# Antibody Fv against a YHS domain-containing protein (Eisenbacteria bacterium)

Target sequence: MEVTLRDPVYPGRVASYDSGLRLFLNQEAYFFSSKESKRRFLADPTRYSGPLTDPVTQKRFQPTPRSPRVDFRGRTYFFESDLTKRQFQTTPTTYYVRRET

Starting design, heavy then light chain: VH: DVQLQESGPSLVKPSQTLSLTCSVTGDSITSLEWSWIRKFPGNRLEYMGYVDVFGQTSYNPSLKSRISITRDTSKNQYYLDLNSVTTEDTATYYCANDEGDYWGQGTLVTVSA VL: DIVLTQSPATLSVTPGNSVSLSCRASQSVDKSLHWYQQKSHESPRLLIKAASTLMSGIPSRFSGSGSGTDFTLSINSVETEDFGMYFCQQDYTSNPTFGGGTKLEIK

The two are predicted to dock like this:
Amino acid sequence: MEVTLRDPVYPGRVASYDSGLRLFLNQEAYFFSSKESKRRFLADPTRYSGPLTDPVTQKRFQPTPRSPRVDFRGRTYFFESDLTKRQFQTTPTTYYVRRET
Amino acid sequence: DVQLQESGPSLVKPSQTLSLTCSVTGDSITSLEWSWIRKFPGNRLEYMGYVDVFGQTSYNPSLKSRISITRDTSKNQYYLDLNSVTTEDTATYYCANDEGDYWGQGTLVTVSA
Amino acid sequence: DIVLTQSPATLSVTPGNSVSLSCRASQSVDKSLHWYQQKSHESPRLLIKAASTLMSGIPSRFSGSGSGTDFTLSINSVETEDFGMYFCQQDYTSNPTFGGGTKLEIK
């Protein structure tokens, strides 16, 4: 692997390209150096995610703990607003990110 | 106070699917990560996999073609499905949170013709 | 997979004496090594998290040490309720593994 993956919780660490040390939020993917790192991310995801892409508007935004969210087909989506969350929920198949195999 | 309880059949025939339920009380299933662990005869423990707080899963590579872990947040339950079982899948099955603070009592599943 | 080798397989001890149980990992797991106790007909109980952190409600006679590949669980002045199986577990990787266990039994 020529691409160096950085752990979002411990930026000085190289992350594993292991599917069990991986997380998808919106269209973004995160890779971790260990399960401990992934657990810290999961306990406070908006602290470590950086900006996300709203699946309805395609605009970048910084999520907060109060950002609306929806789970759909094995992926978690955060939204910039309740409006875009409701639009997603009306027709999720229009906006969802297709899973790579 | 978090409590876990396994339920499901105690006897499964070879080639069938082993299906177990873990019922969680005392906390929302979305607050923690949840795993399945099994103990074989002879006291060997094997981690089978987990589901995280976002509902995403990771599985033991030795089981990856046969295992599915799912959850139902409305029932506060999560599930194990293990396909195509053999007698070597006979074990006591435990549900637990992934950090290991809370365990169910365990349920013995025998795979026998 | 990371193999955890526990030794000894069986440890016979007179109550009141102190013991040490060993867990060796086939590669570094940093401090992501945990110790469980399992008594007959009970579920595993987490004793020590992250090599050395004693869990709430666990007697202070239990302690853990180590980092990387070599880890030790120590029990000072073993009591009769301490007999049973002890397992180490690593969760450094996405595929956690357990050691084969040490049986602590009365001498």
């Amino acid at each position: 692997m020529e691409v160096t993956l950085r752990d979002p919780v411990y930026p000085g660490r190289v992350a594993s390209y292991d599917s069990g040390l991986r997380l998808f939020l919106n269209q973004e993917a995160y890779f971790f150096s260990s399960k401990e790192s992934k657990r810290r991310f999961l306990a406070d995801p908006t602290r470590y995610s950086g900006p996300l892409t709203d699946p309805v508007t395609q605009k970048r935004f910084q999520p907060t703990p109060r950002s609306p969210r929806v789970d759909f087909r094995g992926r978690t989506y955060f939204f910039e607003s309740d409006l875009t969350k409701r639009q997603f929920q009306t027709t999720p198949t229009t906006y969802y990110v297709r899973r790579e195999t | 106070d978090v409590q876990l309880q396994e339920s499901g059949p105690s006897l499964v025939k070879p080639s069938q699917t082993l299906s177990l339920t873990c019922s969680v009380t005392g906390d929302s299933i979305t607050s923690l990560e949840w795993s399945w662990i099994r103990k074989f005869p002879g006291n060997r423990l094997e981690y089978m996999g987990y589901v995280d707080v976002f509902g995403q899963t990771s599985y033991n590579p030795s089981l990856k073609s046969r295992i599915s872990i799912t959850r139902d947040t409305s029932k506060n339950q999560y599930y194990l499905d293990l396909n195509s079982v053999t007698t070597e899948d006979t074990a006591t099955y435990y549900c637990a949170n992934d950090e290991g603070d809370y365990w169910g009592q365990g349920t013995l599943v025998t795979v026998s013709a | 997979d990371i193999v955890l080798t526990q030794s000894p397989a069986t440890l016979s001890v007179t109550p009141g004496n102190s013991v040490s149980l060993s867990c060796r990992a086939s590669q570094s797991v940093d401090k992501s090594l945990h110790w469980y106790q399992q008594k007959s007909h009970e579920s595993p109980r987490l004793l020590i998290k992250a090599a050395s952190t004693l869990m709430s409600g666990i007697p202070s006679r239990f302690s853990g040490s180590g980092s990387g590949t070599d880890f030790t669980l120590s029990i000072n002045s073993v009591e009769t309720e301490d007999f049973g199986m002890y397992f180490c577990q690593q969760d450094y990787t996405s595929n956690p593994t357990f050691g084969g266990g040490t049986k602590l039994e009365i001498k």

The binding verdicts on this page come from scoring computer-predicted structures, and nothing was measured. Residues are numbered sequentially along each chain shown; H: and L: mark the binder's heavy and light chains, and target residues are called "target".

## H:D98L with L:S94G

This design changed two CDR-H3 and CDR-L3 positions of the starting antibody. H:D98 formed salt bridges with target K35 and R39. L:S94 hydrogen-bonded to target D18 and packed against target G20 and L21.

The pair is predicted to be strongly harmful, so the starting design remained the baseline. The complex could no longer be modelled with confidence, which leaves no new contacts to read. Leucine has no charge to offer two basic target residues, a possible part of the loss, but the two mutations were never separated.

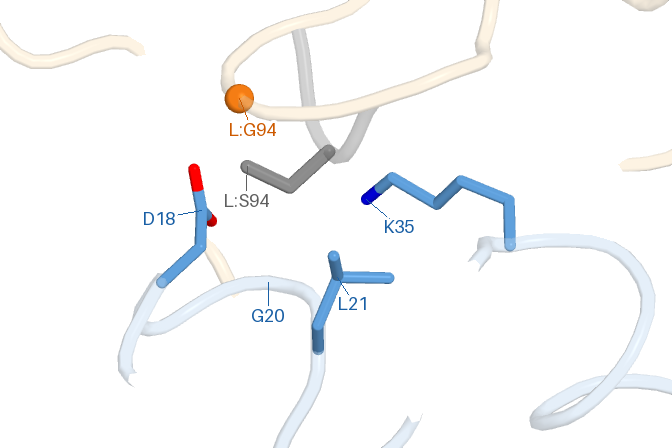
Close-up of L:S94G near target D18, G20, L21 and K35, with the old side chain in gray, the new one in orange and the target's residues in blue. Here and below, any dashes link polar atoms that lie close in one sampled model; the discussion ignores those that don't recur across predictions.

## H:D52L with H:Q56F and L:K31E

Two of these mutations sat in CDR-H2. H:D52 made a salt bridge with target K38 and packed on target L42, while the side chain of H:Q56 hydrogen-bonded to the backbone of target F24. The third, L:K31 in CDR-L1, had no lasting contact with the target.

Predicted binding was greatly reduced, and the baseline stayed as it was. Again the model gave no trustworthy placement of the new residues. Leucine at H:52 could still offer a greasy surface to target L42 but cannot pair with the charge on target K38, which probably hurt. How much each of the three contributed is unknown.

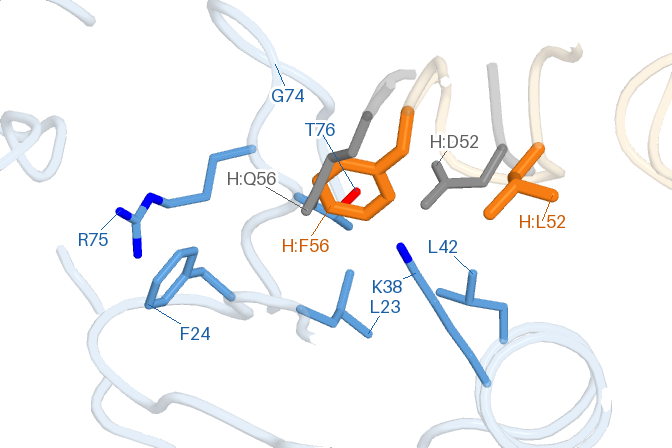
Close-up of H:Q56F and H:D52L near target L23, F24, K38, L42, G74, R75 and T76.

## L:Y92D

Here a single CDR-L3 residue changed. In the baseline, the ring of L:Y92 lay against target S34, and its backbone shared a hydrogen bond with the backbone of target K35.

Predicted binding was unchanged, so the mutation looks harmless but was not carried forward. L:D92 kept the backbone-to-backbone hydrogen bond with target K35 and lost the packing on target S34. The likely reading is that the tyrosine ring added little here, since the contact that survived does not depend on the side chain.

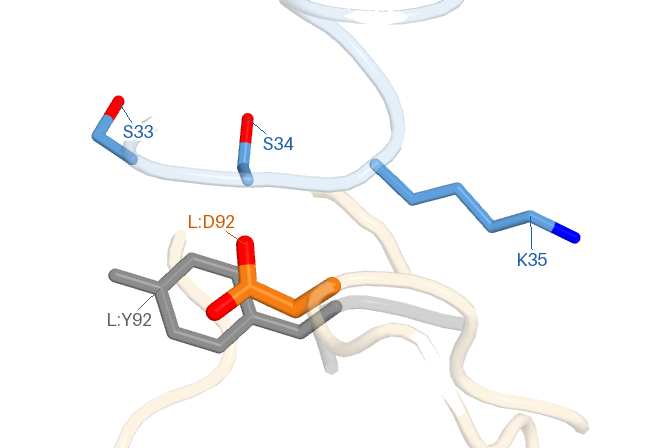
Close-up of L:Y92D near target S33, S34 and K35.

## H:D98W with L:S94T

This design returned to the two positions of the first one. The baseline still had H:D98 in salt bridges with target K35 and R39, and L:S94 bonded to target D18 and resting on target G20 and L21.

The combination is predicted to be very harmful, and the baseline did not move. No dependable pose came out of the modelling. Tryptophan swaps a small acid for a large, uncharged ring, while threonine is a modest change from serine; the result does not say which of them mattered, or whether both did.

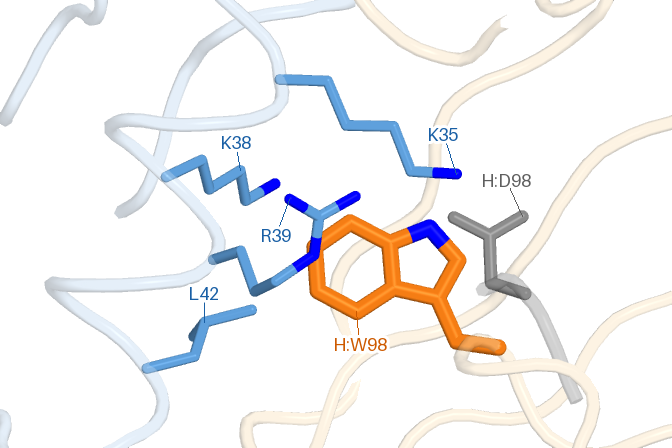
Close-up of H:D98W near target K35, K38, R39 and L42.

## H:Y50F with H:S58T and L:Y92R

H:Y50, in CDR-H2, packed on target K35 and hydrogen-bonded to target K38. H:S58, also in CDR-H2, made only a faint contact with target G20. L:Y92 rested on target S34 and held its backbone hydrogen bond with target K35.

Predicted binding fell sharply, leaving the starting design as the baseline. The interface was not modelled reliably enough to show what replaced these contacts. Phenylalanine keeps tyrosine's ring but lacks the hydroxyl, so losing the hydrogen bond to target K38 may be one cost. With three mutations together, that remains a guess.

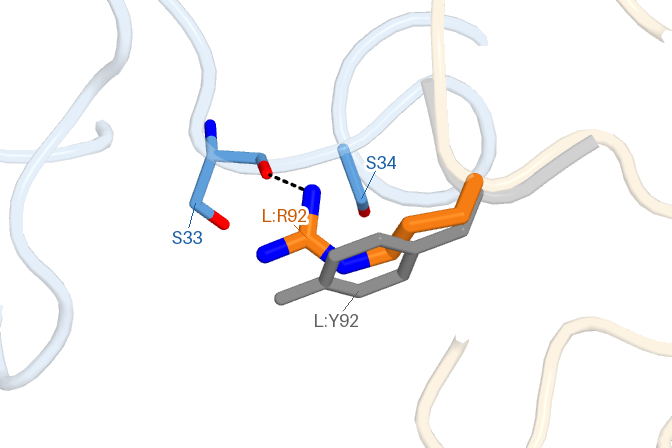
Close-up of L:Y92R near target S33 and S34.

## H:V53P with H:F54M and L:S94R

H:V53 packed on target L42. Next to it, H:F54 reached into a largely hydrophobic patch of the target, touching L23, L25, L42, P45, T76 and F78. L:S94 kept its contacts with target D18, G20 and L21.

This design is predicted to be strongly harmful, and none of its mutations was kept. The modelled complex was too uncertain to interpret. Methionine is hydrophobic too, but it lacks the flat aromatic ring that phenylalanine lays against that patch, which may have mattered. The proline and the arginine are equally open suspects.

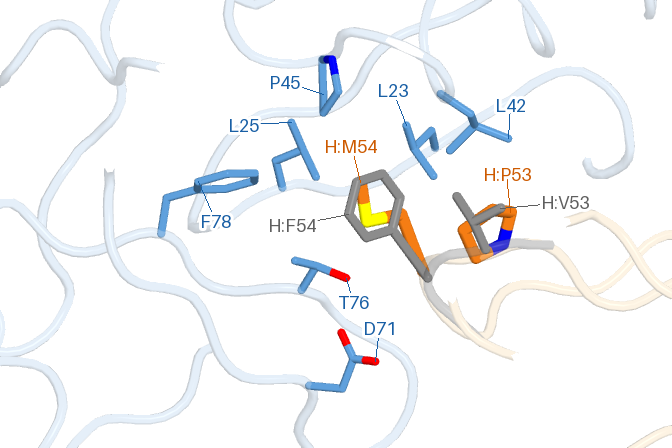
Close-up of H:F54M and H:V53P near target L23, L25, L42, P45, D71, T76 and F78.

## H:F54S with H:S58H and L:S94V

H:F54 filled the same hydrophobic patch of the target, H:S58 grazed target G20, and L:S94 touched target D18, G20 and L21.

Predicted binding was again far lower, and the baseline was retained. As no confident complex emerged, the new contacts are unknown. Serine is small and polar, so it could not cover the greasy surface that phenylalanine had covered; that is a plausible cause, though the other two mutations were not ruled out.

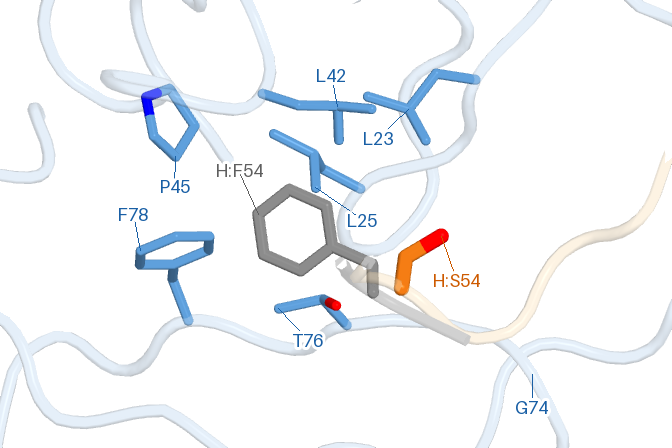
Close-up of H:F54S near target L23, L25, L42, P45, G74, T76 and F78.

## H:E99Q with H:D101E and L:Y92K

H:E99, in CDR-H3, packed on target R39. H:D101, in the same loop, had no steady contact with the target. L:Y92 packed on target S34 and made its backbone hydrogen bond with target K35.

The trio is predicted to be helpful, and all three mutations were carried into a new baseline. H:Q99 still packed on target R39, H:E101 still touched nothing steadily, and L:K92 kept the backbone bond to target K35 while losing the packing on target S34. The gains appeared elsewhere: H:F54 now also packed on target R69, and H:Q56 on target L23 and G74. The contacts do not show how the mutations led to this, and no single one can claim the credit.

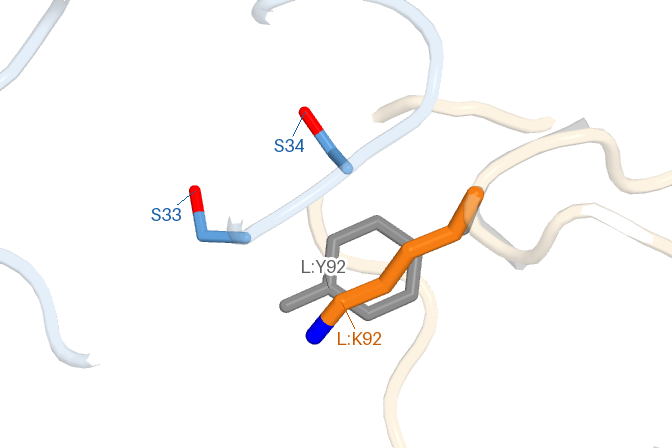
Close-up of L:Y92K near target S33 and S34.

## H:Q56N

In the new baseline, H:Q56 packed on target L23 and G74. Its side chain also hydrogen-bonded to the backbone of target F24 and to target T76.

Predicted binding was plainly reduced, so glutamine stayed. H:N56 kept only the packing on target L23, and H:F54 lost its contact with target R69. Asparagine carries the same amide group on a shorter side chain, so it probably falls short of the partners that glutamine reached.

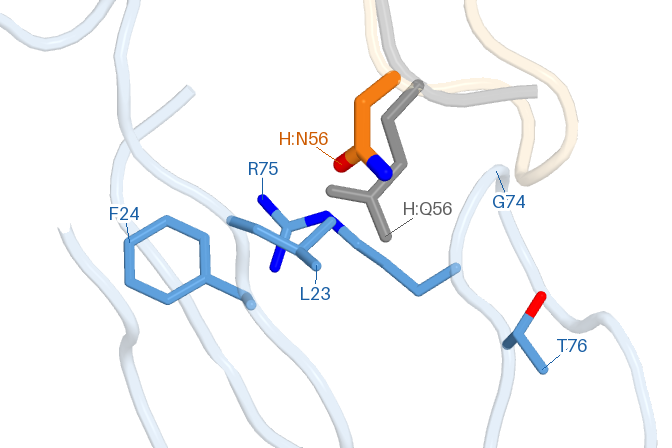
Close-up of H:Q56N near target L23, F24, G74, R75 and T76.

## H:V53L with L:S94W

H:V53 packed on target L42. L:S94 hydrogen-bonded to target D18 and packed on target G20 and L21.

This pair is predicted to be helpful, and both mutations joined the baseline. H:L53 made light contact with target L42 and R69. L:W94 gave up the hydrogen bond to target D18 but still packed on target G20 and L21, and H:D52 gained packing on target K38. Tryptophan's large aromatic surface may more than repay the lost hydrogen bond, although the share due to H:V53L was not isolated.

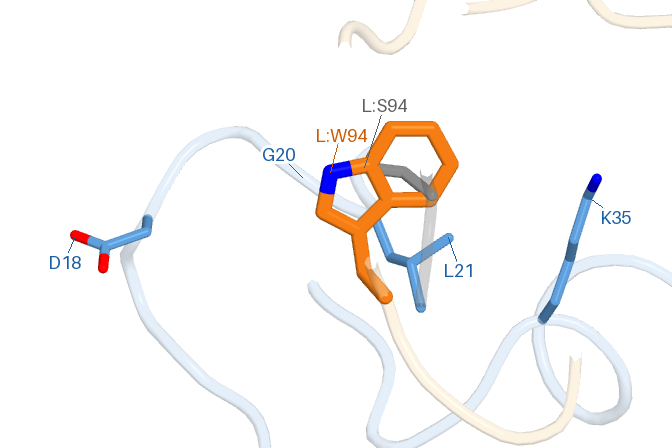
Close-up of L:S94W near target D18, G20, L21 and K35.

## L:T93L

L:T93, beside the new tryptophan in CDR-L3, made only a slight contact with target L21.

The mutation is predicted to be harmless: binding was unchanged, and the baseline kept its threonine. L:L93 touched target L21 and S33, both weakly. A position with so little contact probably has little to gain from a greasier side chain.

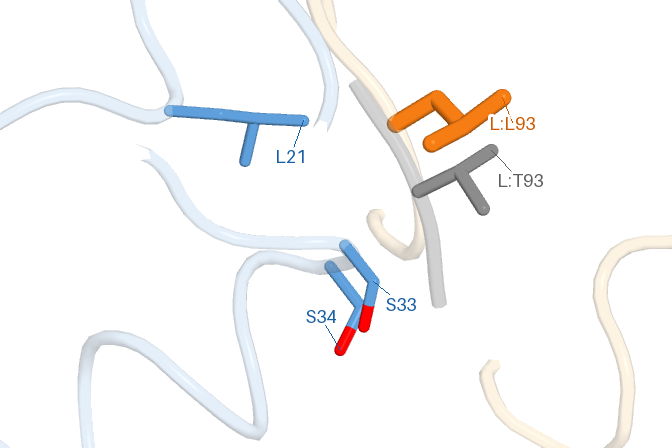
Close-up of L:T93L near target L21, S33 and S34.

## H:D52P with H:D98S

Both mutations replaced acids. H:D52 packed on target K38 and L42 and formed a salt bridge with target K38, while H:D98 held salt bridges with target K35 and R39.

Predicted binding dropped severely, and both aspartates were retained. The complex was not modelled with confidence. Removing two negative charges from a surface rich in lysine and arginine is a likely reason, but this design cannot rank one loss above the other.

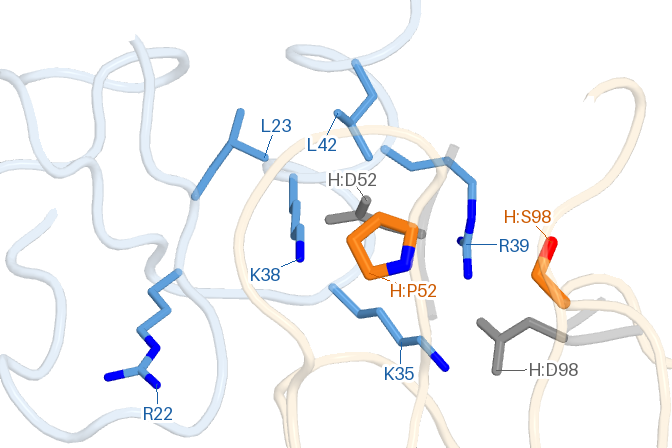
Close-up of H:D52P and H:D98S laid onto the earlier design's pose, near target R22, L23, K35, K38, R39 and L42.

## H:Y50S

H:Y50 packed on target K35 and hydrogen-bonded to target K38.

Alone, this mutation is predicted to be harmful, and the baseline kept tyrosine. H:S50 had no steady contact with the target, and H:D52 lost its packing on target K38. L:P96 newly packed on target K35, evidently without making up the difference. Serine is probably too small to replace what the tyrosine did.

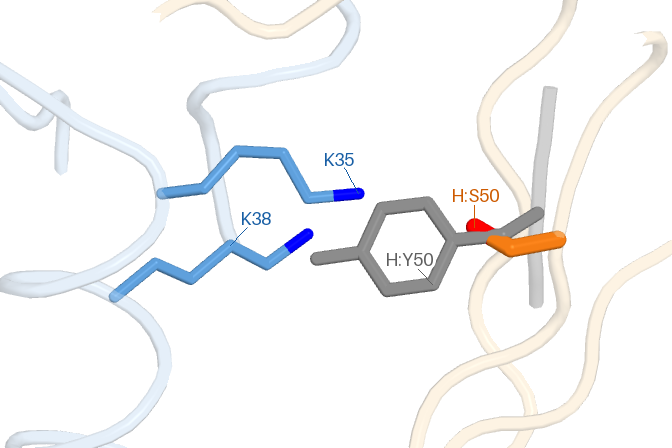
Close-up of H:Y50S near target K35 and K38.

## H:D52E

H:D52 packed on target K38 and L42 and made its salt bridge with target K38. Glutamate carries the same charge on a longer side chain.

Even so, predicted binding was greatly reduced, and aspartate stayed. H:E52 still packed on target L42 but lost both its packing on target K38 and the salt bridge. Charge alone therefore seems insufficient here; the extra length probably places the acid badly.

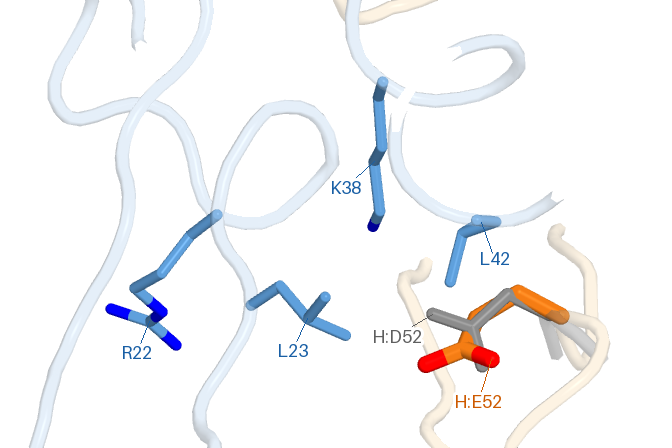
Close-up of H:D52E near target R22, L23, K38 and L42.

## H:D98W

This time tryptophan was tested at H:98 by itself, in the improved baseline. H:D98 formed salt bridges with target K35 and R39.

Predicted binding was unchanged, and aspartate was kept. H:W98 packed on target L21, K35 and R39, and its backbone hydrogen-bonded to target K35. L:D91 gained packing and a salt bridge with target K35, whereas H:Y47 lost its hydrogen bond to that lysine and H:Y50 its packing there. The new contacts seem to have offset the lost ones.

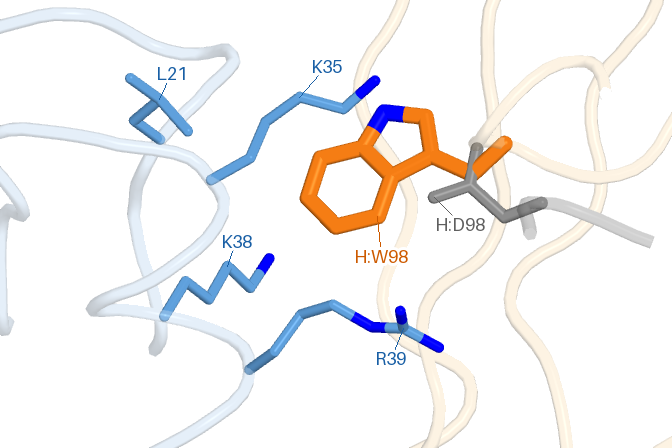
Close-up of H:D98W near target L21, K35, K38 and R39.

## H:L53F

H:L53, introduced together with L:W94, lightly touched target L42 and R69.

Phenylalanine is predicted to be very harmful here, so leucine remained. The modelled pose was no longer reliable. The bulkier ring may simply not fit at this spot, though no contacts are available to confirm it.

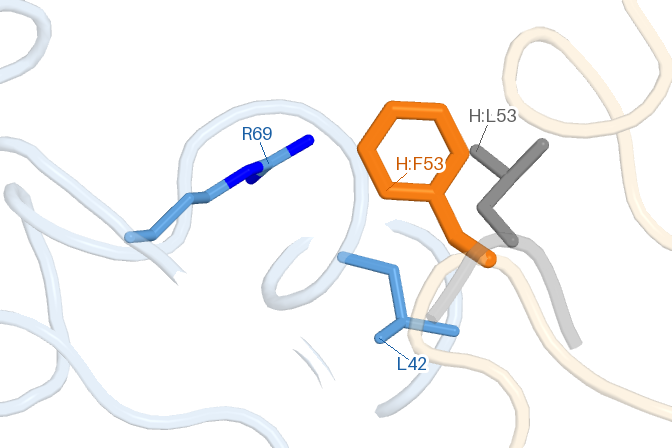
Close-up of H:L53F near target L42 and R69.

## H:L32R

H:L32, in CDR-H1, had no steady contact with the target.

The mutation is predicted to be helpful, and it entered the baseline. H:R32 did not touch the target steadily either, so the contacts leave this improvement unexplained.

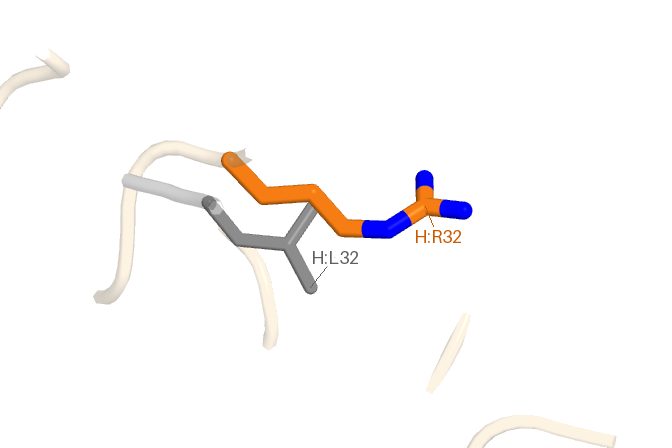
Close-up of H:L32R, with no target residue close enough to be drawn.

## The best design

The overall best design combined H:L32R, H:V53L, H:E99Q, H:D101E, L:Y92K and L:S94W. Its predicted binding was far better than the starting design's, with moderate confidence in the modelled interface.

Best design, heavy then light chain: VH: DVQLQESGPSLVKPSQTLSLTCSVTGDSITSREWSWIRKFPGNRLEYMGYVDLFGQTSYNPSLKSRISITRDTSKNQYYLDLNSVTTEDTATYYCANDQGEYWGQGTLVTVSA VL: DIVLTQSPATLSVTPGNSVSLSCRASQSVDKSLHWYQQKSHESPRLLIKAASTLMSGIPSRFSGSGSGTDFTLSINSVETEDFGMYFCQQDKTWNPTFGGGTKLEIK

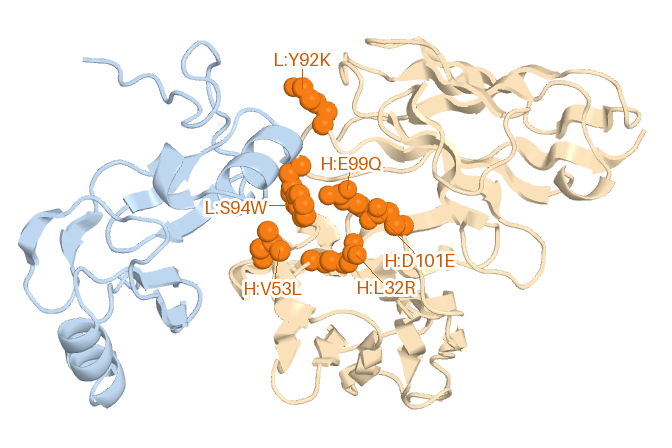
The whole final complex, with the target in pale blue, the binder in pale orange and the side chains that differ from the start as orange spheres.

## What this target wants from a binder

The predictions favor acids facing the target's basic stretch of K35, K38 and R39. H:D52 is the clearest case: even glutamate was costly alone. H:D98 is more flexible, since tryptophan alone was tolerated; the losses with leucine and serine came in combinations. H:Y50 should keep its tyrosine, as serine alone reduced predicted binding.

At H:54, a large aromatic side chain suits the hydrophobic patch around target L23, L25, L42, P45 and F78, though both replacements were tried only alongside other mutations. H:56 favors glutamine, long enough to reach target F24 and T76. H:53 accepts leucine but not phenylalanine.

In the light chain, tryptophan at L:94 is a promising cover for target G20 and L21, with its share of the gain still unproven. L:92 tolerates aspartate, and lysine appeared in an improved combination, so its backbone contact seems to matter more than its side chain. The main things to avoid are losing or lengthening the acid at H:52, shortening H:Q56 and adding bulk at H:53.